The target is a type II toxin-antitoxin system RelE/ParE family toxin from Bacteroidota.

Target sequence: MKVSFERIFEKDAKKLPTEIQQKLKNLISTVQWADSLSKINASKMEAAKNAYRIRIGHYRVGFYLIKDEIIFSRVLNRKEMYRYFPKK

Starting binder sequence: ERLSEIGERLERELAGSGMTFREVAAILFRRLRKAARSPRSRRKVREAERFWRRFVRRFPEEANAPHEEPDKDRGDNPLALVILLLALLEDDQ

The two are predicted to dock like this:
């Protein structure tokens, strides 16, 4: 699938612990080579039609799926993810 | 000097030059190999090169597309992903 990211996702990711950064790197690679979300353990969020999240330890990765493009938006702990993602 | 910062600077310097992503990547990895002095940083460059080689094999048309100005709000091209992957794990240096 086509993968892109918002620059704020990059800022979020740089603050993560090393072990979570490694898992995020693996997730990005998995998504890049995947043909569909069915191979990825993502939960759709009811707050928006195109918003999804993936659990990595105590963190959540929020992304949008638009026309076969995945746009990574945020990576935050569970509480902050619920508060700040998806965008209003 | 961080490896991801070298990549960001080079991508901006070569944007709009008429080069393809593949040509820009060749210059980028030459610079990164020269800058990577520690075993850890050399491993990161090798991992990024493996990702890039797999990308070229899998999506050759996108790799041969013209390199254009990077979007400042989104990383939406394969070099932006390479630079992001370099930025991850830099806190171990």
């Amino acid at each position: 699938m086509k993968v892109s990211f918002e620059r704020i996702f990059e800022k979020d990711a740089k603050k993560l612990p090393t072990e979570i950064q490694q898992k995020l790197k693996n997730l990005i690679s998995t998504v890049q080579w995947a043909d569909s979300l069915s191979k990825i353990n993502a939960s759709k969020m009811e707050a928006a039609k195109n918003a999804y999240r993936i659990r990595i330890g105590h963190y959540r990765v929020g992304f949008y799926l638009i026309k076969d493009e995945i746009i990574f938006s945020r990576v935050l702990n569970r509480k902050e993810m619920y508060r700040y993602f998806p965008k209003k | 000097e961080r490896l991801s910062e070298i990549g960001e600077r080079l991508e901006r310097e070569l944007a709009g030059s008429g080069m393809t992503f593949r040509e820009v990547a060749a210059i980028l990895f030459r610079r990164l190999r020269k800058a990577a002095r520690s075993p850890r940083s050399r491993r990161k460059v090798r991992e990024a090169e493996r990702f890039w080689r797999r990308f070229v094999r899998r999506f050759p048309e996108e790799a041969n597309a013209p390199h254009e100005e990077p979007d400042k709000d989104r990383g939406d091209n394969p070099l932006a992903l390479v630079i992001l992957l370099l930025a991850l794990l830099e806190d171990d240096q």

Every complex described here is modelled, and every binding outcome is a prediction drawn from those models rather than a measurement.

The first variant is E47D, in the binder's third helix, where E47 forms a salt bridge with the target's K25. Carrying E47D, the binder is predicted to attach to the target far less firmly. No reliable binding arrangement emerges, and the starting design remains the running best. Aspartate keeps the charge but is a methylene shorter, so reach to the lysine may matter.

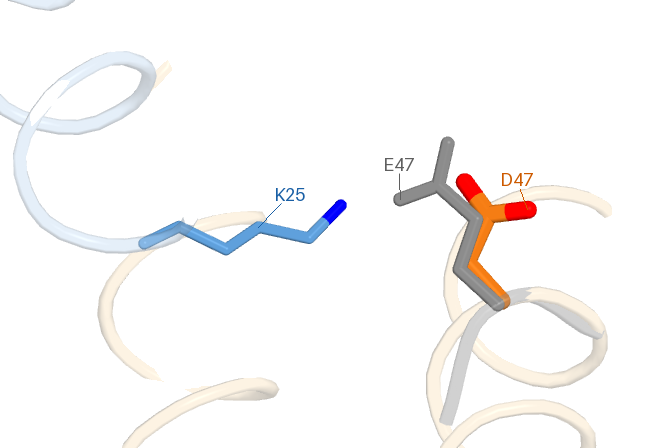
E47D on the earlier pose near target K25, with the old side chain gray, the new one orange and target residues blue. Only one of the repeated predictions is pictured each time, with dashes for its possible hydrogen bonds; some don't hold up in repeat predictions, and the text doesn't count them.

K44Q removes a positive charge from the same helix, at a position with no consistent target contact. As a variant of the running best, K44Q is a stronger predicted binder, and it is carried forward. Q44 makes no lasting contact either, but binder F51 now packs against target I28 and S29 instead of W33, binder F55 meets target Q32, and binder R74 loses a backbone hydrogen bond to target R7. The benefit seems indirect, perhaps a resettling of the helix.

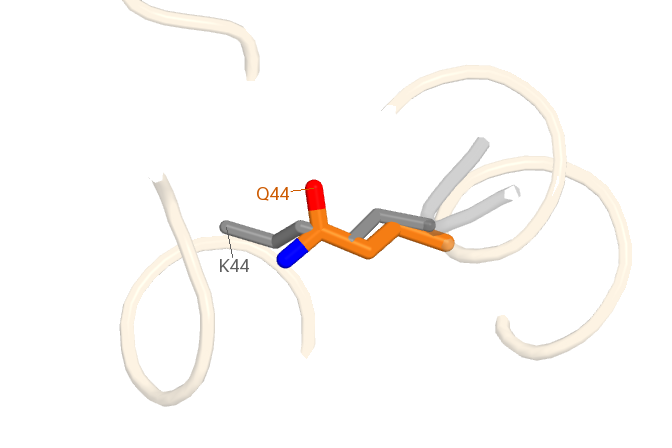
K44Q, with no target residue close enough to draw.

R57Y+F59M changes a third-helix arginine that grazes target W33 and a phenylalanine in the following loop that rests against target M1 and K2. Predicted consequence of R57Y+F59M: greatly weakened binding. The model cannot place this binder with confidence, and the pair is dropped. Either the added ring at 57 or the lost ring at 59 could be responsible.

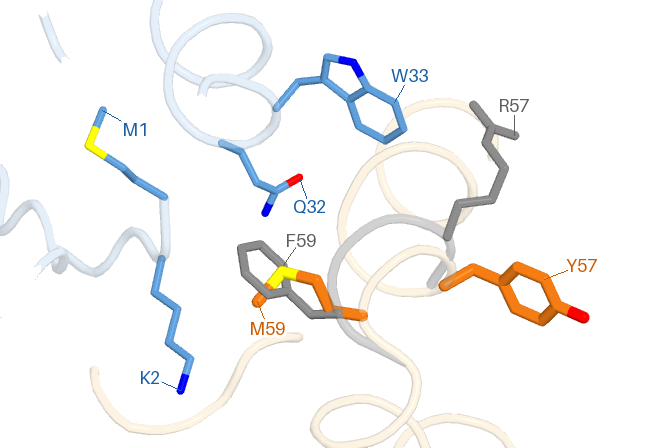
R57Y+F59M on the earlier pose, with target M1, K2, Q32 and W33.

In E47K+F59A, the outgoing glutamate packs against and pairs with target K25, and the outgoing phenylalanine covers target M1 and K2. If E47K+F59A goes ahead, the running best is expected to be much the better binder. No dependable complex results. A lysine facing K25 would turn attraction into repulsion, and alanine would strip away most of the packing at 59, but their effects cannot be separated.

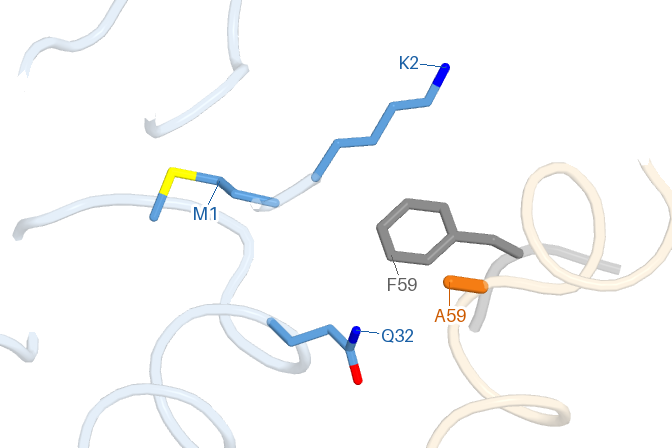
F59A from E47K+F59A on the earlier pose, with target M1, K2 and Q32.

L84V sits in the binder's fifth helix, where L84 lies against target F5, F9 and E10. Carrying L84V, the binder is expected to hold the target much less firmly. Its placement becomes uncertain, and L84 stays. Valine is still hydrophobic, but it is shorter and less comfortable in a helix, so it probably fills the space by the two target rings poorly.

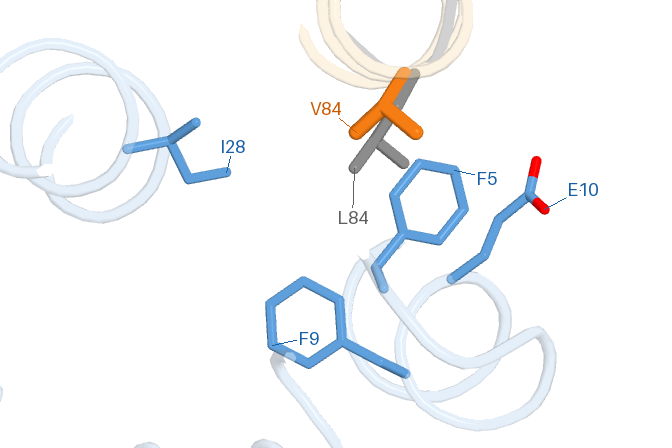
L84V on the earlier pose, with target F5, F9, E10 and I28.

D73V falls in the loop before the fifth helix, where D73 makes a backbone-to-backbone hydrogen bond with target R7. As a variant of the running best, D73V is a far weaker predicted binder and is set aside. V73 has no persistent target contact, and binder F51, F55 and R58 lose their packing on target S29, Q32 and W33, respectively. Since the original bond uses only backbone atoms, the side chain may matter through the shape it gives the loop.

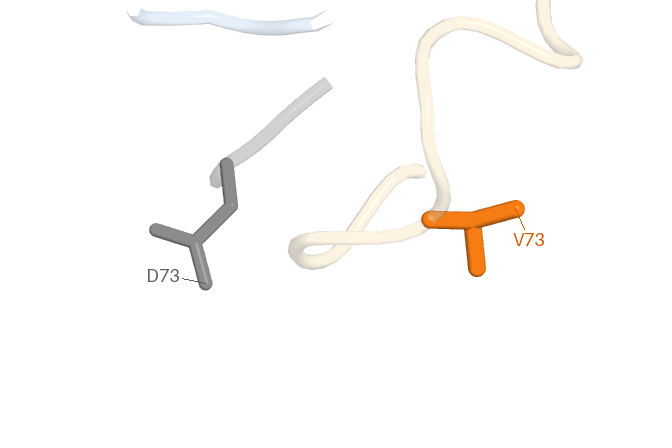
D73V, with the old binder laid onto the new pose and no target residue close enough to draw.

L81R replaces a fifth-helix leucine that nestles against target V3, F5 and I28. Predicted consequence of L81R: severely weakened binding. The model finds no convincing way to dock it, so leucine is retained. A long, charged side chain is probably costly to bury on this nonpolar patch.

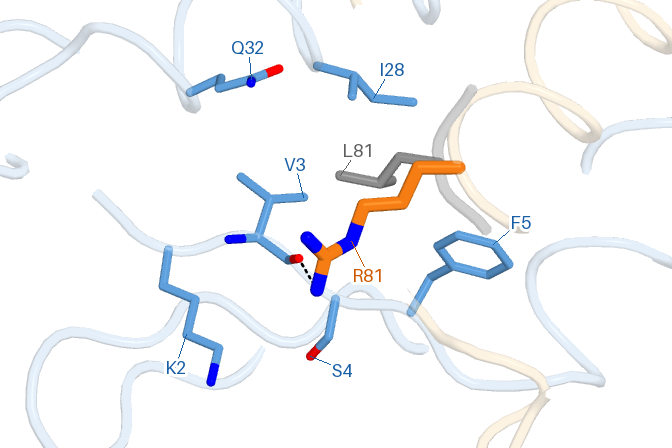
L81R, with target V3, F5, I28 and their neighbours.

F59W enlarges the binder ring that lies on target M1 and K2. If F59W goes ahead, the running best is predicted to remain the better binder by a wide margin. W59 keeps those partners and also reaches target Q32, while binder R58 stops packing on target W33. The bulkier ring may push its neighbour out of place, and the added contact evidently does not compensate.

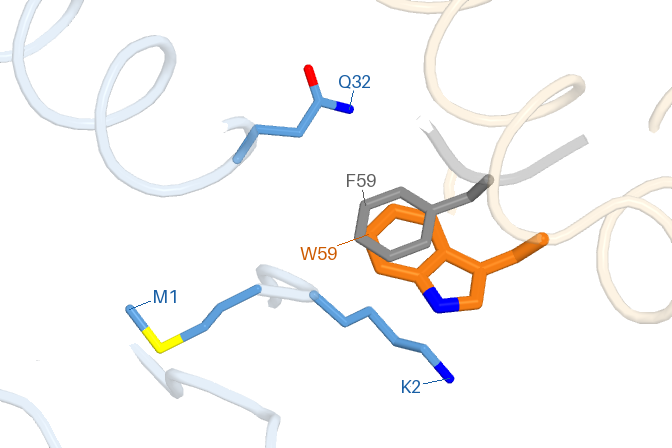
F59W, with target M1, K2 and Q32.

R58Y+A87Q alters R58, which leans on target W33 from the third helix, and A87, which only brushes target K14 from the fifth. Carrying R58Y+A87Q, the binder is predicted to grip the target far less firmly. No trustworthy complex forms in the model, and neither substitution is kept. Tyrosine may be too rigid to replace arginine against the tryptophan, or glutamine may crowd a spot suited to alanine.

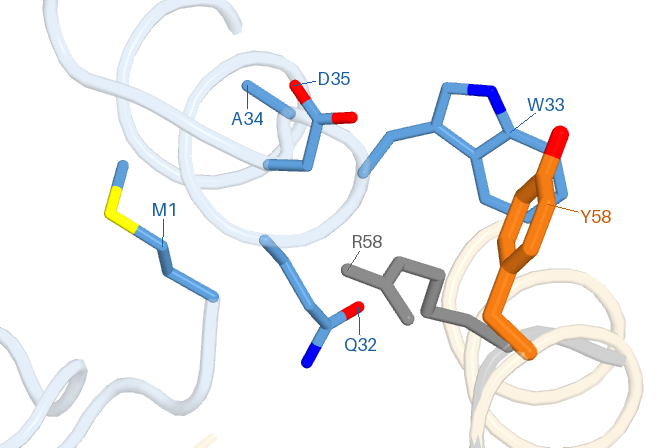
R58Y from R58Y+A87Q on the earlier pose, with target Q32, W33, A34 and D35.

E8R+R54Q changes first-helix E8, which sits near the like-charged target E10, and third-helix R54, which packs against target W33. As a variant of the running best, E8R+R54Q is expected to bind more strongly, and both substitutions are carried forward. R8 forms a salt bridge with E10, although it also lies near the target's positive K14. Q54 stays on W33, while binder L88 loses its packing on target Q21. Turning repulsion into attraction is a plausible source of the gain, but neither substitution is tested alone.

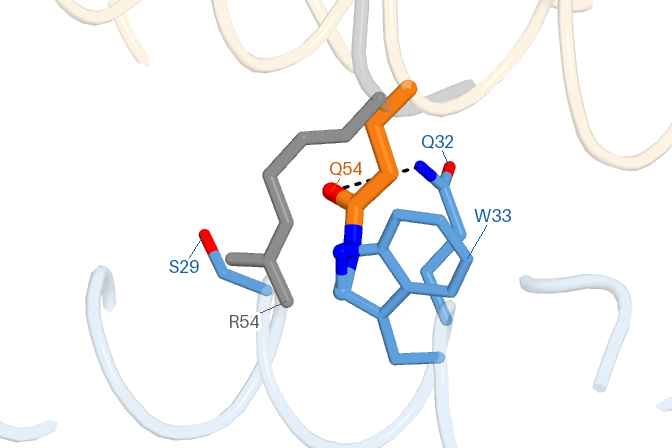
R54Q from E8R+R54Q, with target S29, Q32 and W33.

D73G removes the side chain from the binder loop residue whose backbone bonds to that of target R7. Predicted consequence of D73G: weakened binding. The hydrogen bond survives, so the contacts do not explain the loss, and D73 stays. Together with D73V, this suggests that aspartate supports a loop shape that branched valine distorts and flexible glycine holds less well.

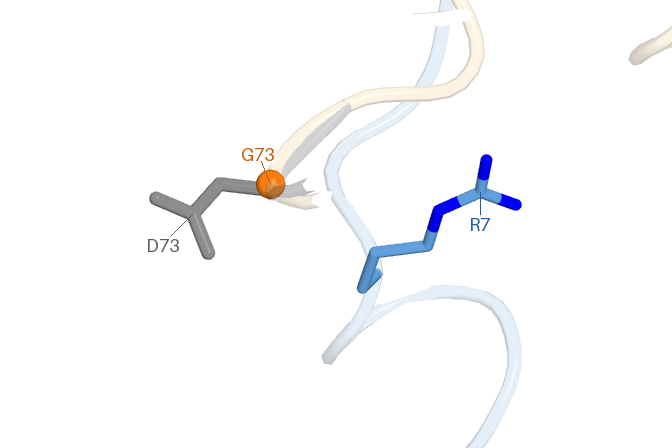
D73G, with target R7.

R57K exchanges one positive side chain for another where the binder only skims target W33. If R57K goes ahead, the running best is expected to be roughly matched as a binder. K57 touches W33 just as lightly, which suggests that arginine's particular shape adds little here. The running best keeps R57.

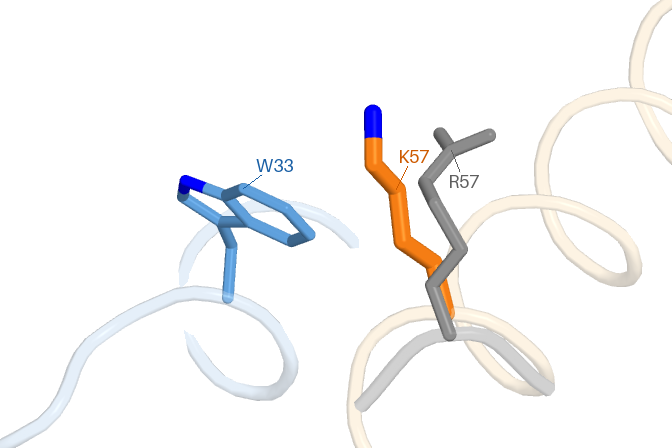
R57K, with target W33.

L89N lies just past the fifth helix, where L89 packs against target T18, Q21, Q22 and K25 and hydrogen-bonds to Q21 through its backbone. Carrying L89N, the binder is predicted to attach more firmly, and this becomes the running best. N89 keeps the bond to Q21 and the packing on T18 and Q21, and adds a hydrogen bond to the T18 backbone. A small amide appears to suit this polar surface better than leucine. Further away, binder E47 gains a hydrogen bond to target Q22, and binder Q54 and R58 bond to the backbones of target S29 and A34, respectively. Binder R74 loses its salt bridge with target E69.

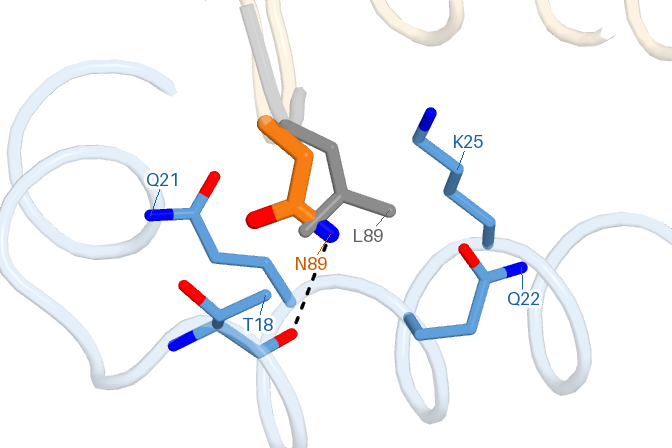
L89N, with target T18, Q21, Q22 and K25.

F59H puts a smaller, more polar ring in place of the phenylalanine lying on target M1 and K2. As a variant of the running best, F59H is about equally effective in the prediction, and it is not adopted. H59 makes only glancing contact with target M1, K2 and Q32, while binder R74 regains its salt bridge with target E69. Looser packing here seems tolerable, unlike the extra bulk of tryptophan.

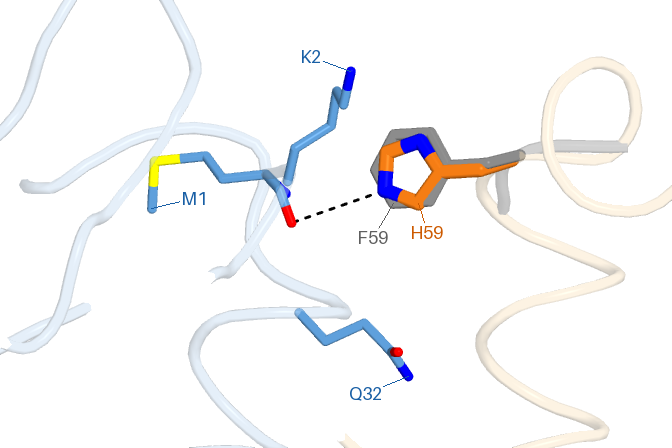
F59H, with target M1, K2 and Q32.

E62L+L81E replaces fourth-helix E62, which packs against target K2 and forms a salt bridge with it, and L81, which rests on target V3 and F5. Predicted consequence of E62L+L81E: much weaker binding. The binder has no well-defined position on the target, and the pair is discarded. A charge on the nonpolar patch would echo L81R, though losing the salt bridge could also contribute.

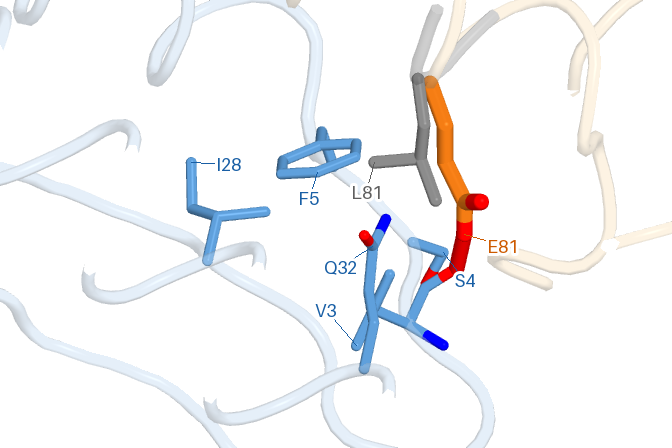
L81E from E62L+L81E, with target V3, S4, F5, I28 and Q32.

L81A trims that same leucine on target V3 and F5 to a methyl group. If L81A goes ahead, the running best is predicted to be about matched, so L81 stays. A81 only just reaches V3 and F5. Elsewhere, binder R58 bonds to the backbone of target Q32 and binder R74 pairs with target E69. Against that, binder R2 approaches the like-charged target K14, binder Q54 loses its bond to target S29, and binder L88 leaves target Q21. Position 81 apparently accepts a smaller nonpolar residue far more readily than a charged one.

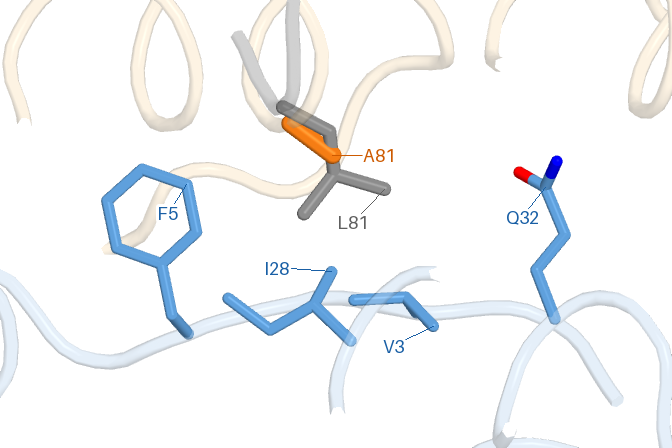
L81A, with target V3, F5, I28 and Q32.

R57K comes up again, now alongside N89, with binder R57 still at the fringe of target W33. Carrying R57K, the binder is expected to attach with about equal firmness. Lysine again makes only faint contact, consistent with a peripheral position, and the running best is unchanged.

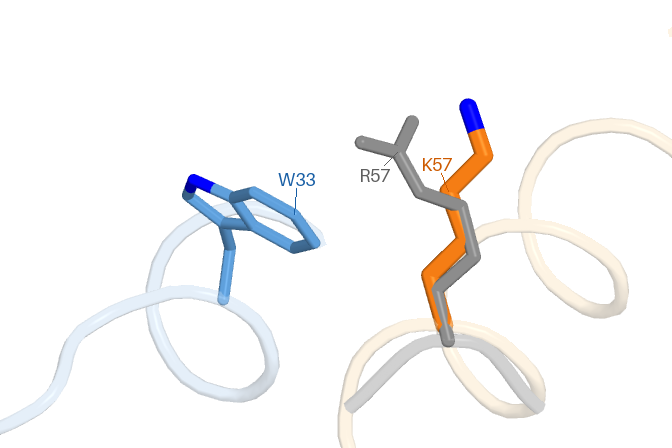
R57K in the N89 background, with target W33.

Q54I replaces a binder glutamine that packs on target W33 and hydrogen-bonds to target Q32 and the backbone of target S29. As a variant of the running best, Q54I is a much weaker predicted binder and is not kept. I54 packs against Q32 and W33, but its side chain cannot form hydrogen bonds. Binder E47, F55 and K72 also lose contacts with target Q22, Q32 and R7, respectively. New polar contacts from binder R58 to target Q32 and D35, and from binder R74 to target E69, do not make up the difference. The site seems to need a polar tip as well as packing.

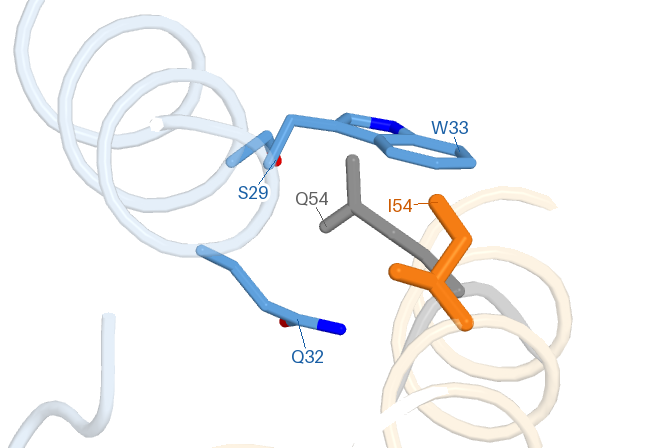
Q54I, with target S29, Q32 and W33.

The best design overall carries E8R+K44Q+R54Q+L89N. It is predicted to bind far better than the starting design, with a confidently modelled interface.

Final binder sequence: ERLSEIGRRLERELAGSGMTFREVAAILFRRLRKAARSPRSRRQVREAERFWRQFVRRFPEEANAPHEEPDKDRGDNPLALVILLLALNEDDQ

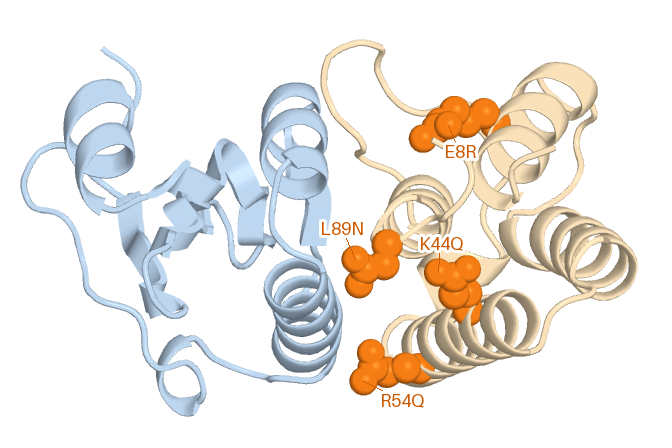
The final complex, with the target pale blue, the binder pale orange and side chains that differ from the start as orange spheres.

The predictions favor a nonpolar centre, with binder A80, L81 and L84 covering the target's V3, F5 and F9, and binder F51 and L85 meeting target I28. Position 84 prefers leucine to valine, while 81 accepts leucine or alanine but should stay uncharged. Next to this, binder residues 71 to 75 make backbone hydrogen bonds with target F5 and R7, and aspartate at 73 is favored over valine or glycine.

Around that centre, the models favor matched charges and hydrogen bonds. Binder E47 pairs with target K25 and appears to need glutamate's length. Binder E62 pairs with target K2, and binder R8 with target E10, though neither pairing is tested alone. Amides suit binder position 54, by target S29, Q32 and W33, and position 89, by target T18 and Q21, where nonpolar isoleucine and leucine, respectively, do worse. Binder R58 lies against target W33, and position 59 takes a modest ring, phenylalanine or histidine, but not tryptophan. Position 57 accepts arginine or lysine, and glutamine is favored over lysine at 44 even without direct contact.

The changes the predictions discourage are burying charge on the nonpolar patch, shortening the side chains at 47 and 84, disturbing the loop at 73, and trading hydrogen bonds for hydrophobic bulk at the polar rim.